Interviewer: The target is a DUF7683 domain-containing protein from Chryseobacterium: MIKRVIEEFSIENEIINQEYDLDITPKEIIRVLDDFSLADDDNEDEIYGQYTLSEEQIQKLKPFLKDPLYEDLEKYTYELSCYEEQEVSVSAIQMEKIRSVKEFSKLSNEINKSYGLEIDSKEILKILDDLSVDEDDENLDEVYKLTDSQIEKLKPFLKENLNQNIEKYDYYLYHWYNEASTEN

The starting design is a 72-residue minibinder: QTEEELEEALQIARIAKQEFNKATDAYNAVLAFRHIQKAYEVNPDDPEIAESHREVQRTLKRKYGIRAYKLR

Predicted complex (target, then binder):
């Protein structure tokens, strides 16, 4: 289902501050905004593009908003937009959580190497009993910087040999998702 | 916030940004975004984190159709 919105963007940093749901059709938008010009590659039946709104256009659309909009044109810009609402969801195929130790270069600010880790969070917590785990993060979904001692404790469970160099690199516990193998 | 905590947030944001750029699916893109968002909450005044936080949100919308403010 295509949802139509007015998006409120911060002028300072261009981040969306808020979205306001429109309760009218594309044809009604065109009728209400009698000064509205569609881009050449857009469709008057669906209006897929993003369009910066003037103050007058905002006022014309206000009666059709689900929630009230109090514009502040000194702080924000406003765009007519749409999107197809989709949730990130677990498919019928289970996602496989993969854990790694990331070796991060202090000089290049890039990941130098990733070392696969063959144990789950319960085993990691048992091995690293000195890890400062964030509140409610029993599954170790957050990123954790590792001490030299903690790297040593994890070495037997890495898929590759790691010879740490804490002068050049910092080391982080990180997890990722792969699609699990499908059964034939 | 200690200086060390602010630097750690910056490094985490850098790692997560690189993982975000490598992502080929929405699940891992959202995961990387959540790490950047947390780093931004710890170190909001760092201009590199703020830029990454902004850029990733726009990419989530443009590439994946995901509104960052609707994520929990």
């Amino acid at each position: 289902m295509i949802k139509r919105v007015i998006e409120e963007f911060s002028i300072e940093n261009e981040i969306i501050n808020q979205e306001y749901d429109l309760d009218i059709t594309p044809k009604e938008i065109i009728r209400v905004l009698d000064d509205f010009s569609l881009a050449d590659d857009d469709n008057e039946d669906e209006i897929y593009g993003q369009y910066t709104l003037s103050e007058e256009q905002i006022q014309k659309l206000k009666p059709f908003l689900k929630d009230p909009l109090y514009e502040d044109l000194e702080k924000y810009t406003y765009e007519l937009s749409c999107y197809e609402e989709q949730e990130v969801s677990v498919s019928a195929i289970q996602m496989e959580k993969i854990r790694s130790v990331k070796e991060f270069s202090k000089l290049s600010n890039e990941i130098n190497k990733s070392y696969g880790l063959e144990i789950d969070s319960k085993e990691i917590l048992k091995i690293l009993d000195d890890l400062s785990v964030d509140e409610d993060d029993e599954n170790l979904d957050e990123v954790y910087k590792l001490t030299d001692s903690q790297i040593e404790k994890l070495k037997p469970f890495l898929k590759e040999n790691l010879n740490q160099n804490i002068e050049k690199y910092d080391y982080y516990l990180y997890h990722w998702y792969n699609e699990a193998s499908t059964e034939n | 916030q200690t200086e060390e905590e602010l630097e750690e947030a910056l490094q985490i944001a850098r790692i997560a940004k690189q993982e975000f750029n490598k992502a080929t699916d929405a699940y891992n893109a959202v995961l990387a975004f959540r790490h950047i968002q947390k780093a931004y909450e710890v170190n909001p005044d760092d201009p590199e984190i703020a830029e990454s936080h902004r850029e990733v949100q726009r990419t989530l919308k443009r590439k994946y159709g995901i509104r960052a403010y609707k994520l929990r």

Where do they meet?

Designer: Binder helices 1 and 2 lie against target strand residues F104, Y172, Y174 and W176 and nearby loops. Helix 3 and the tail reach a second patch around target E7, I16, E19 and Y83. All structures and changes in binding discussed here are computed predictions, with no laboratory measurement behind them.

Interviewer: What happens with Q11Y, R54P and R58M?

Designer: Binder Q11, in helix 1, touches target F104 and hydrogen-bonds to D170 and Y172. In helix 3, R54 pairs with target E14 and R58 rests on target F9. The mutant is predicted to destabilize the complex severely. It has no reliable placement, perhaps because proline disrupts helix 3, though the other substitutions may contribute.

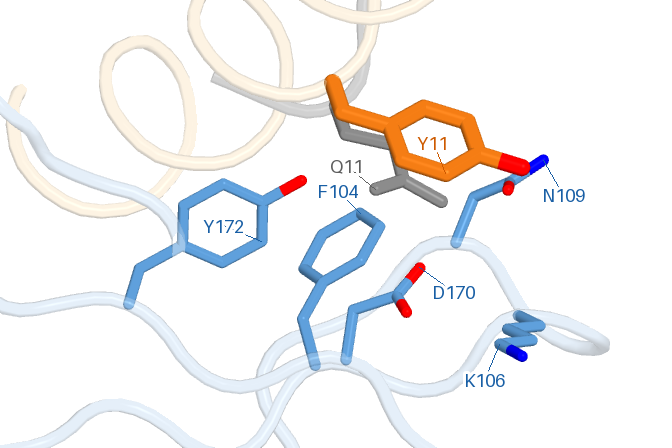
Q11Y is shown with the old side chain gray, the new one orange, and target residues including F104, D170 and Y172 blue. Throughout, dashed lines are the polar contacts of just the one model drawn; some don't hold up in repeat predictions, and the text doesn't count them.

Interviewer: What about E8P with L31F?

Designer: E8 in helix 1 touches target K145, and L31 in helix 2 meets target H175 and Y177. This mutant is expected to be a weaker binder. F31 adds target Y174, but P8 makes no lasting contact and binder Q11 loses its hydrogen bonds, suggesting that proline disturbs helix 1.

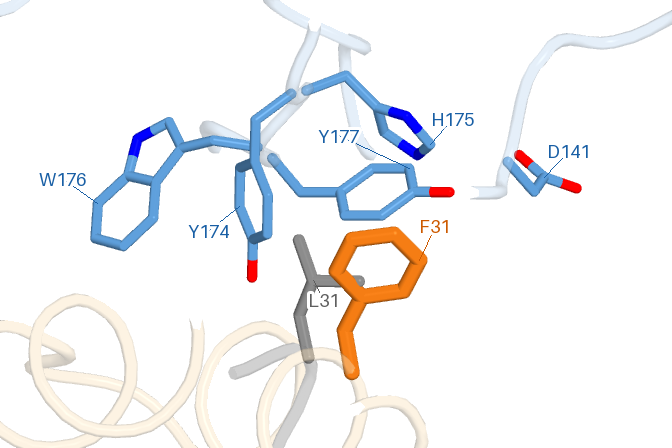
L31F is shown beside target Y174, H175 and Y177.

Interviewer: And R54K with K70E?

Designer: Binder R54 forms a salt bridge with target E14, while K70, in the tail, has no regular partner. The pair is predicted to be neutral, so the starting design stays. K54 meets target F9 and E79, so one salt bridge may simply replace another.

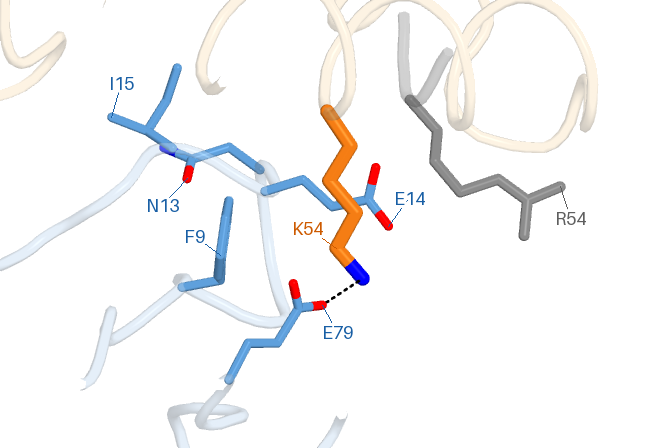
R54K appears with target F9, E14 and E79.

Interviewer: How do H35K and Q57V fare?

Designer: H35 in helix 2 sits against target E142, V143 and Y174, and Q57 in helix 3 grazes target I15. These substitutions are predicted to be strongly deleterious, leaving no dependable binding geometry. A flexible lysine may be a poor replacement for histidine's compact ring.

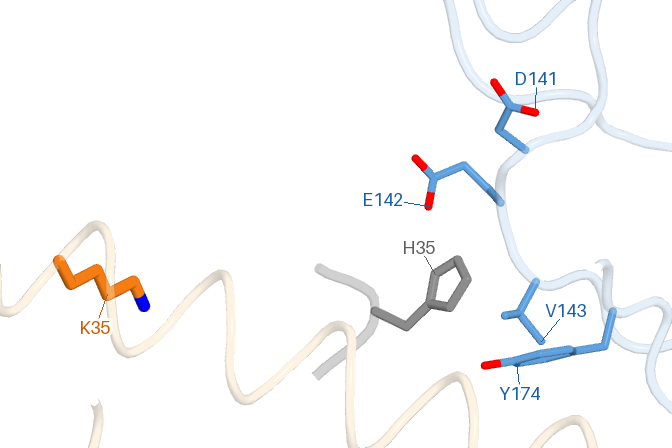
H35K is laid onto the earlier design's pose near target E142, V143 and Y174.

Interviewer: What do Q11E, K61L and K70E do?

Designer: Binder Q11 hydrogen-bonds to target D170 and Y172, K61 in helix 3 pairs with target E7, and binder K70 is free. The combination is predicted to stabilize the complex, and all three substitutions enter the best design so far.

L61 lies against target E7, I16, E19 and Y83, and binder R62 gains a hydrogen bond to target Q50. E11 keeps the bond to target Y172 but sits near the like-charged D170. Leucine's broader packing is a plausible cause, though it is not isolated.

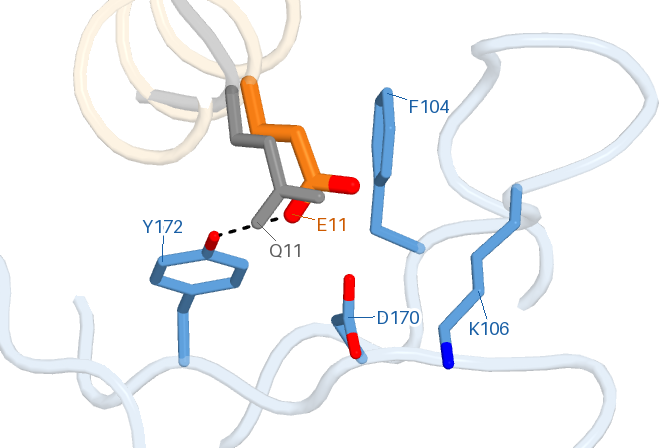
Q11E is drawn with target F104, D170 and Y172.

Interviewer: From there, what about R62Q and R72F?

Designer: R62 in helix 3 has that bond to target Q50, and the terminal R72 brushes target I15 and I16. The predicted effect is neutral, and neither is kept. Q62 loses the contact while F72 settles on target I15. The changes may offset each other, or both may matter little.

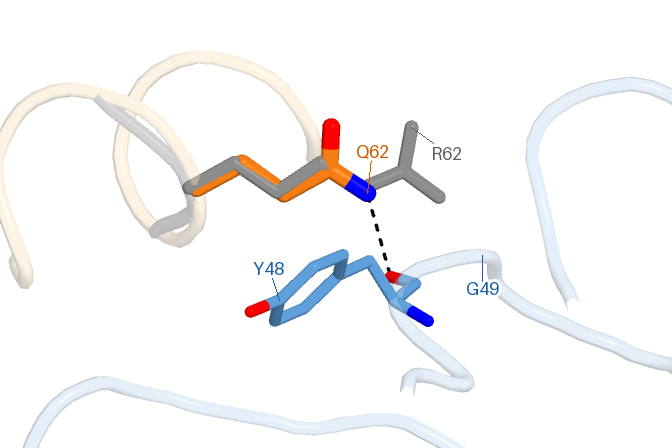
R62Q is shown near target Y48 and G49, with the old binder laid onto the new pose.

Interviewer: And Q18Y, K38Y and R62L?

Designer: Q18 in helix 1 hydrogen-bonds to the target backbone at N109 and I111. K38 in helix 2 bridges to target D134 and E142, and binder R62 bonds to target Q50. A much weaker binder is expected. Y18 only rests on target I111, and the other two positions disengage. Since losing the Q50 bond is tolerated in the previous mutant, positions 18 and 38 are the likelier causes.

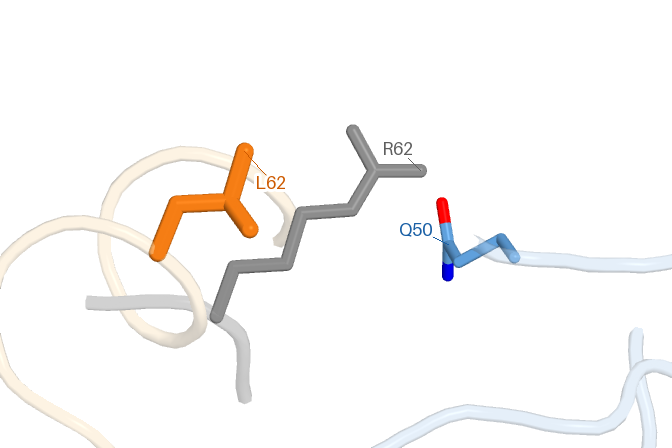
R62L is shown beside target Q50.

Interviewer: What comes of R14T, Q18M and E19V, all in helix 1?

Designer: Binder R14 hydrogen-bonds to target N109, Q18 to the target backbone, and binder E19 forms a salt bridge with target K102. The mutant is predicted to be deleterious. All three new side chains retain some packing, but those polar links disappear. Nonpolar contact alone seems insufficient here.

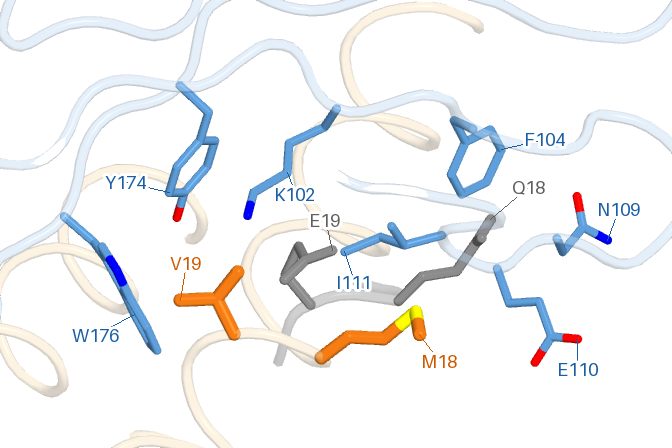
E19V and Q18M appear with target K102, N109, I111 and Y174.

Interviewer: How about I15A with E19I?

Designer: Binder I15 nestles among target F104, I111, Y172 and Y174, a helical turn from binder E19 and its bridge to target K102. The pair is predicted to destabilize the complex greatly, and no trustworthy arrangement emerges. Alanine probably leaves a hydrophobic hollow unfilled, and isoleucine cannot form a salt bridge.

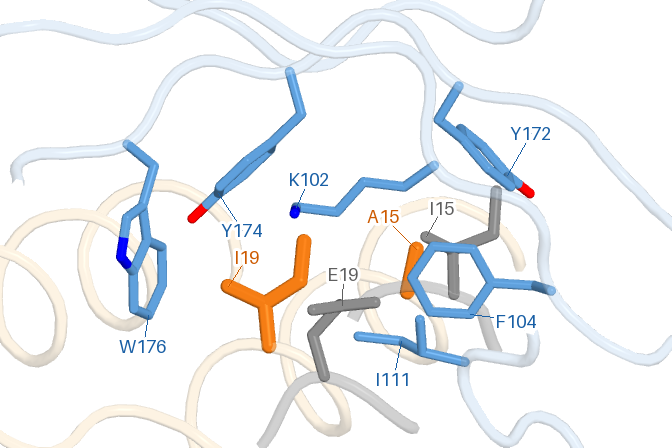
E19I and I15A are drawn among target K102, F104, I111, Y172 and Y174.

Interviewer: And N28D with K38T, in helix 2?

Designer: Binder N28 touches target W176 and hydrogen-bonds to the backbone of Y177, while binder K38 pairs with target D134 and E142. This is expected to be a far weaker binder, with its position unresolved. Aspartate lacks asparagine's hydrogen-bond donor and threonine lacks lysine's charge, so either could be responsible.

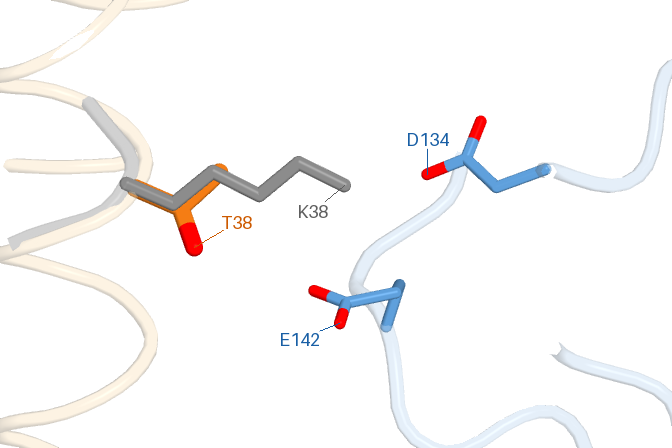
K38T is laid onto the earlier design's pose beside target D134 and E142.

Interviewer: What about I12M, Q18A and D25E?

Designer: I12 in helix 1 contacts target V143 and Y172, Q18 bonds to the target backbone, and D25, in a binder loop, has no stable partner. Together the substitutions are predicted to be highly deleterious. The docking is uncertain, but losing the glutamine amide or isoleucine's branched shape could explain it.

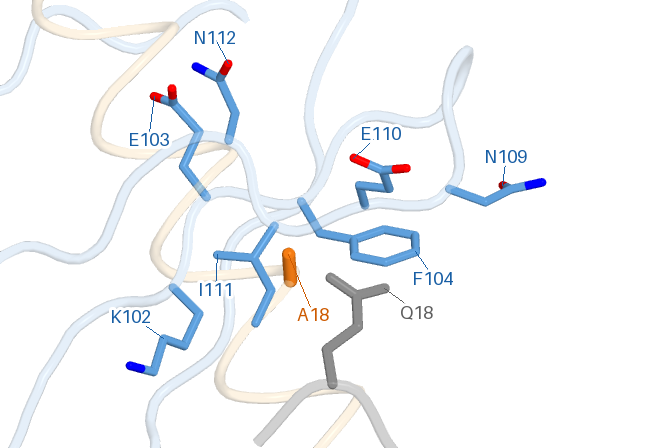
Q18A is overlaid on the earlier design's pose near target N109, E110 and I111.

Interviewer: What happens with E19I, H35K and Q57E?

Designer: Binder E19 pairs with target K102, and both it and binder H35 touch target Y174. Binder Q57 meets target I15. The mutant is predicted to destabilize the complex sharply, with no clear binding mode. E19I and H35K each recur from earlier unfavorable mutants, which casts suspicion on both without separating them.

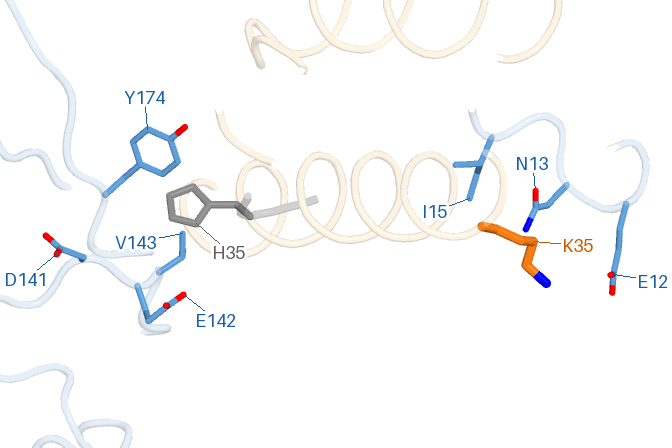
H35K is placed on the earlier design's pose with target E142, V143 and Y174.

Interviewer: And A32G with L61D?

Designer: A32 in helix 2 skims target Y174, and binder L61 covers target E7, I16, E19 and Y83. The expectation is a much weaker binder, whose contacts cannot be assigned reliably. Aspartate may be repelled by the target's glutamates, while glycine may loosen helix 2.

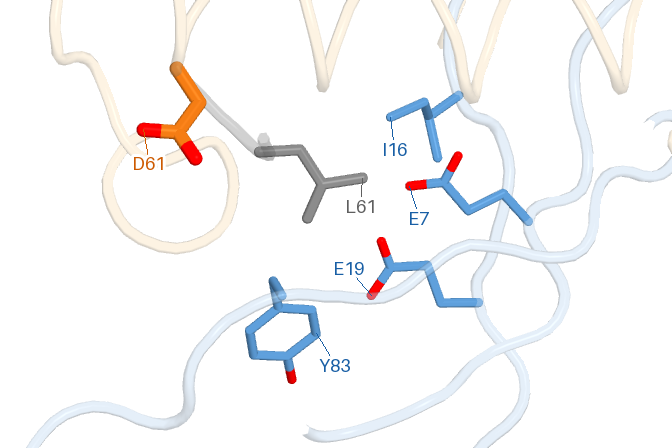
L61D is laid onto the earlier design's pose among target E7, I16, E19 and Y83.

Interviewer: How do R14F, H35F and R67Y fare?

Designer: Binder R14 bonds to target N109, and binder H35 adjoins target E142, V143 and Y174. In the tail, R67 bridges to target E19 and D21 and hydrogen-bonds to Y83. The set is predicted to be severely deleterious. No convincing placement results, possibly because these rings sacrifice charges and hydrogen bonds across both patches.

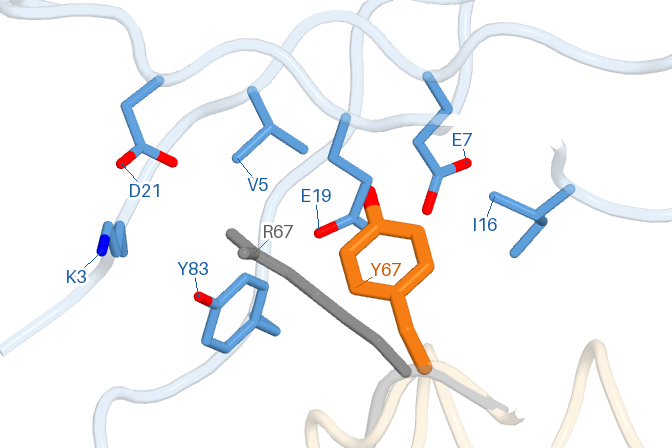
R67Y is overlaid on the earlier design's pose near target E19, D21 and Y83.

Interviewer: What about I15Y, H53W and R58W?

Designer: Binder I15 occupies the hydrophobic hollow. In helix 3, H53 touches the target's own I15, and R58 meets target F9 and pairs with E79. This mutant is predicted to destabilize the complex heavily, leaving its orientation in doubt. The larger rings may not fit.

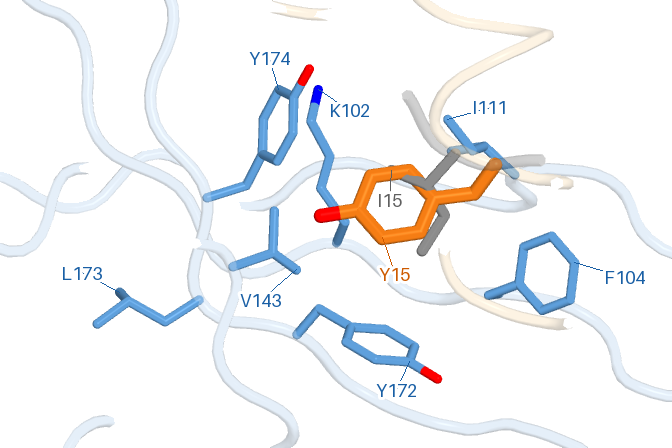
I15Y is shown among target F104, I111, Y172 and Y174.

Interviewer: And I15F with R58E?

Designer: Again, binder I15 fills the hollow and binder R58 pairs with target E79. A far weaker binder is expected. F15 contacts target F104, I111, V143 and Y174 but misses Y172. Binder E58 detaches, and L61 loses much of its packing. Altered shape at 15 and charge repulsion at 58 are both plausible causes.

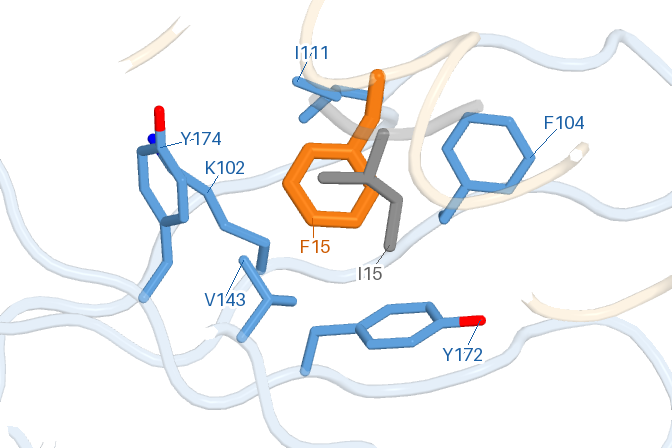
I15F appears with target F104, I111, V143, Y172 and Y174.

Interviewer: What do E8I and Y40L do?

Designer: Binder E8 touches target K145, while Y40 in helix 2 has no persistent target contact. The pair is predicted to be beneficial, and both join the best design so far. I8 still touches target K145, and L40 stays off the interface. Binder R67 gains packing against target Y83, while binder L61 and R62 shed some contacts. These shifts do not clearly explain the improvement.

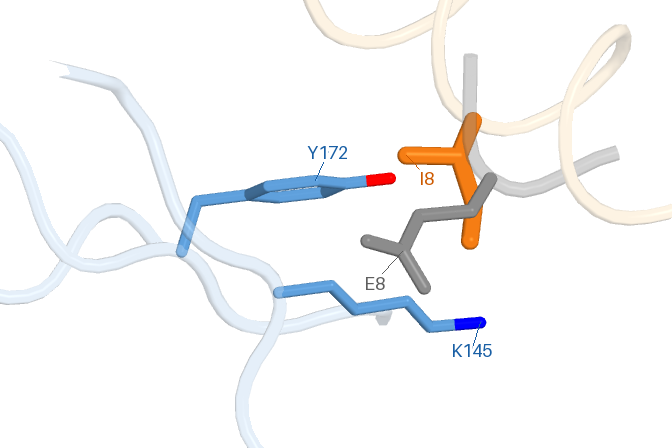
E8I is drawn beside target K145 and Y172.

Interviewer: Which design is best overall?

Designer: The one carrying E8I, Q11E, Y40L, K61L and K70E. Its interface is confidently predicted, and it is expected to be a much stronger binder than the starting design: QTEEELEIALEIARIAKQEFNKATDAYNAVLAFRHIQKALEVNPDDPEIAESHREVQRTLLRKYGIRAYELR

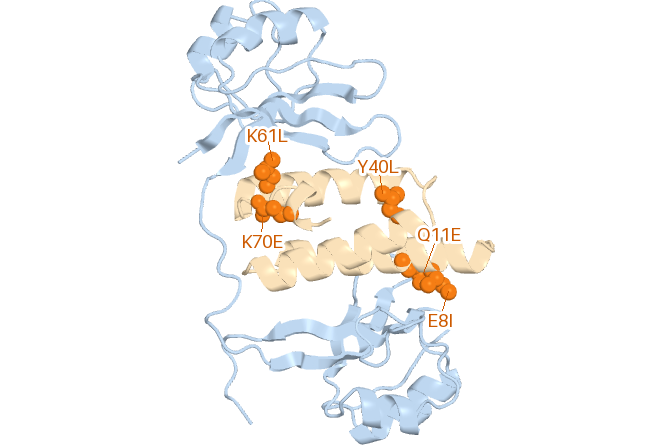
The whole final complex shows the target pale blue, the binder pale orange, and side chains that differ from the start as orange spheres.

Interviewer: So what does this target want from a binder?

Designer: Every mutant combines substitutions, so individual preferences are inferences. The predictions favor aliphatic side chains at binder 12 and 15 against the target's aromatic strands, with L31 and H35 alongside. Around that core they favor matched polar groups on the binder: amides at 18 and 28 for the target backbone, arginine at 14 for target N109, an acid at 19 for target K102, and lysine at 38 for target D134 and E142. At the second patch, they favor leucine at binder 61 against target Y83, and arginine at binder 67 facing target E19 and D21.

They disfavor proline or glycine within the helices, alanine or aromatic rings at binder 15, acids at binder 58 or 61, and hydrophobic replacements for the polar groups around the core.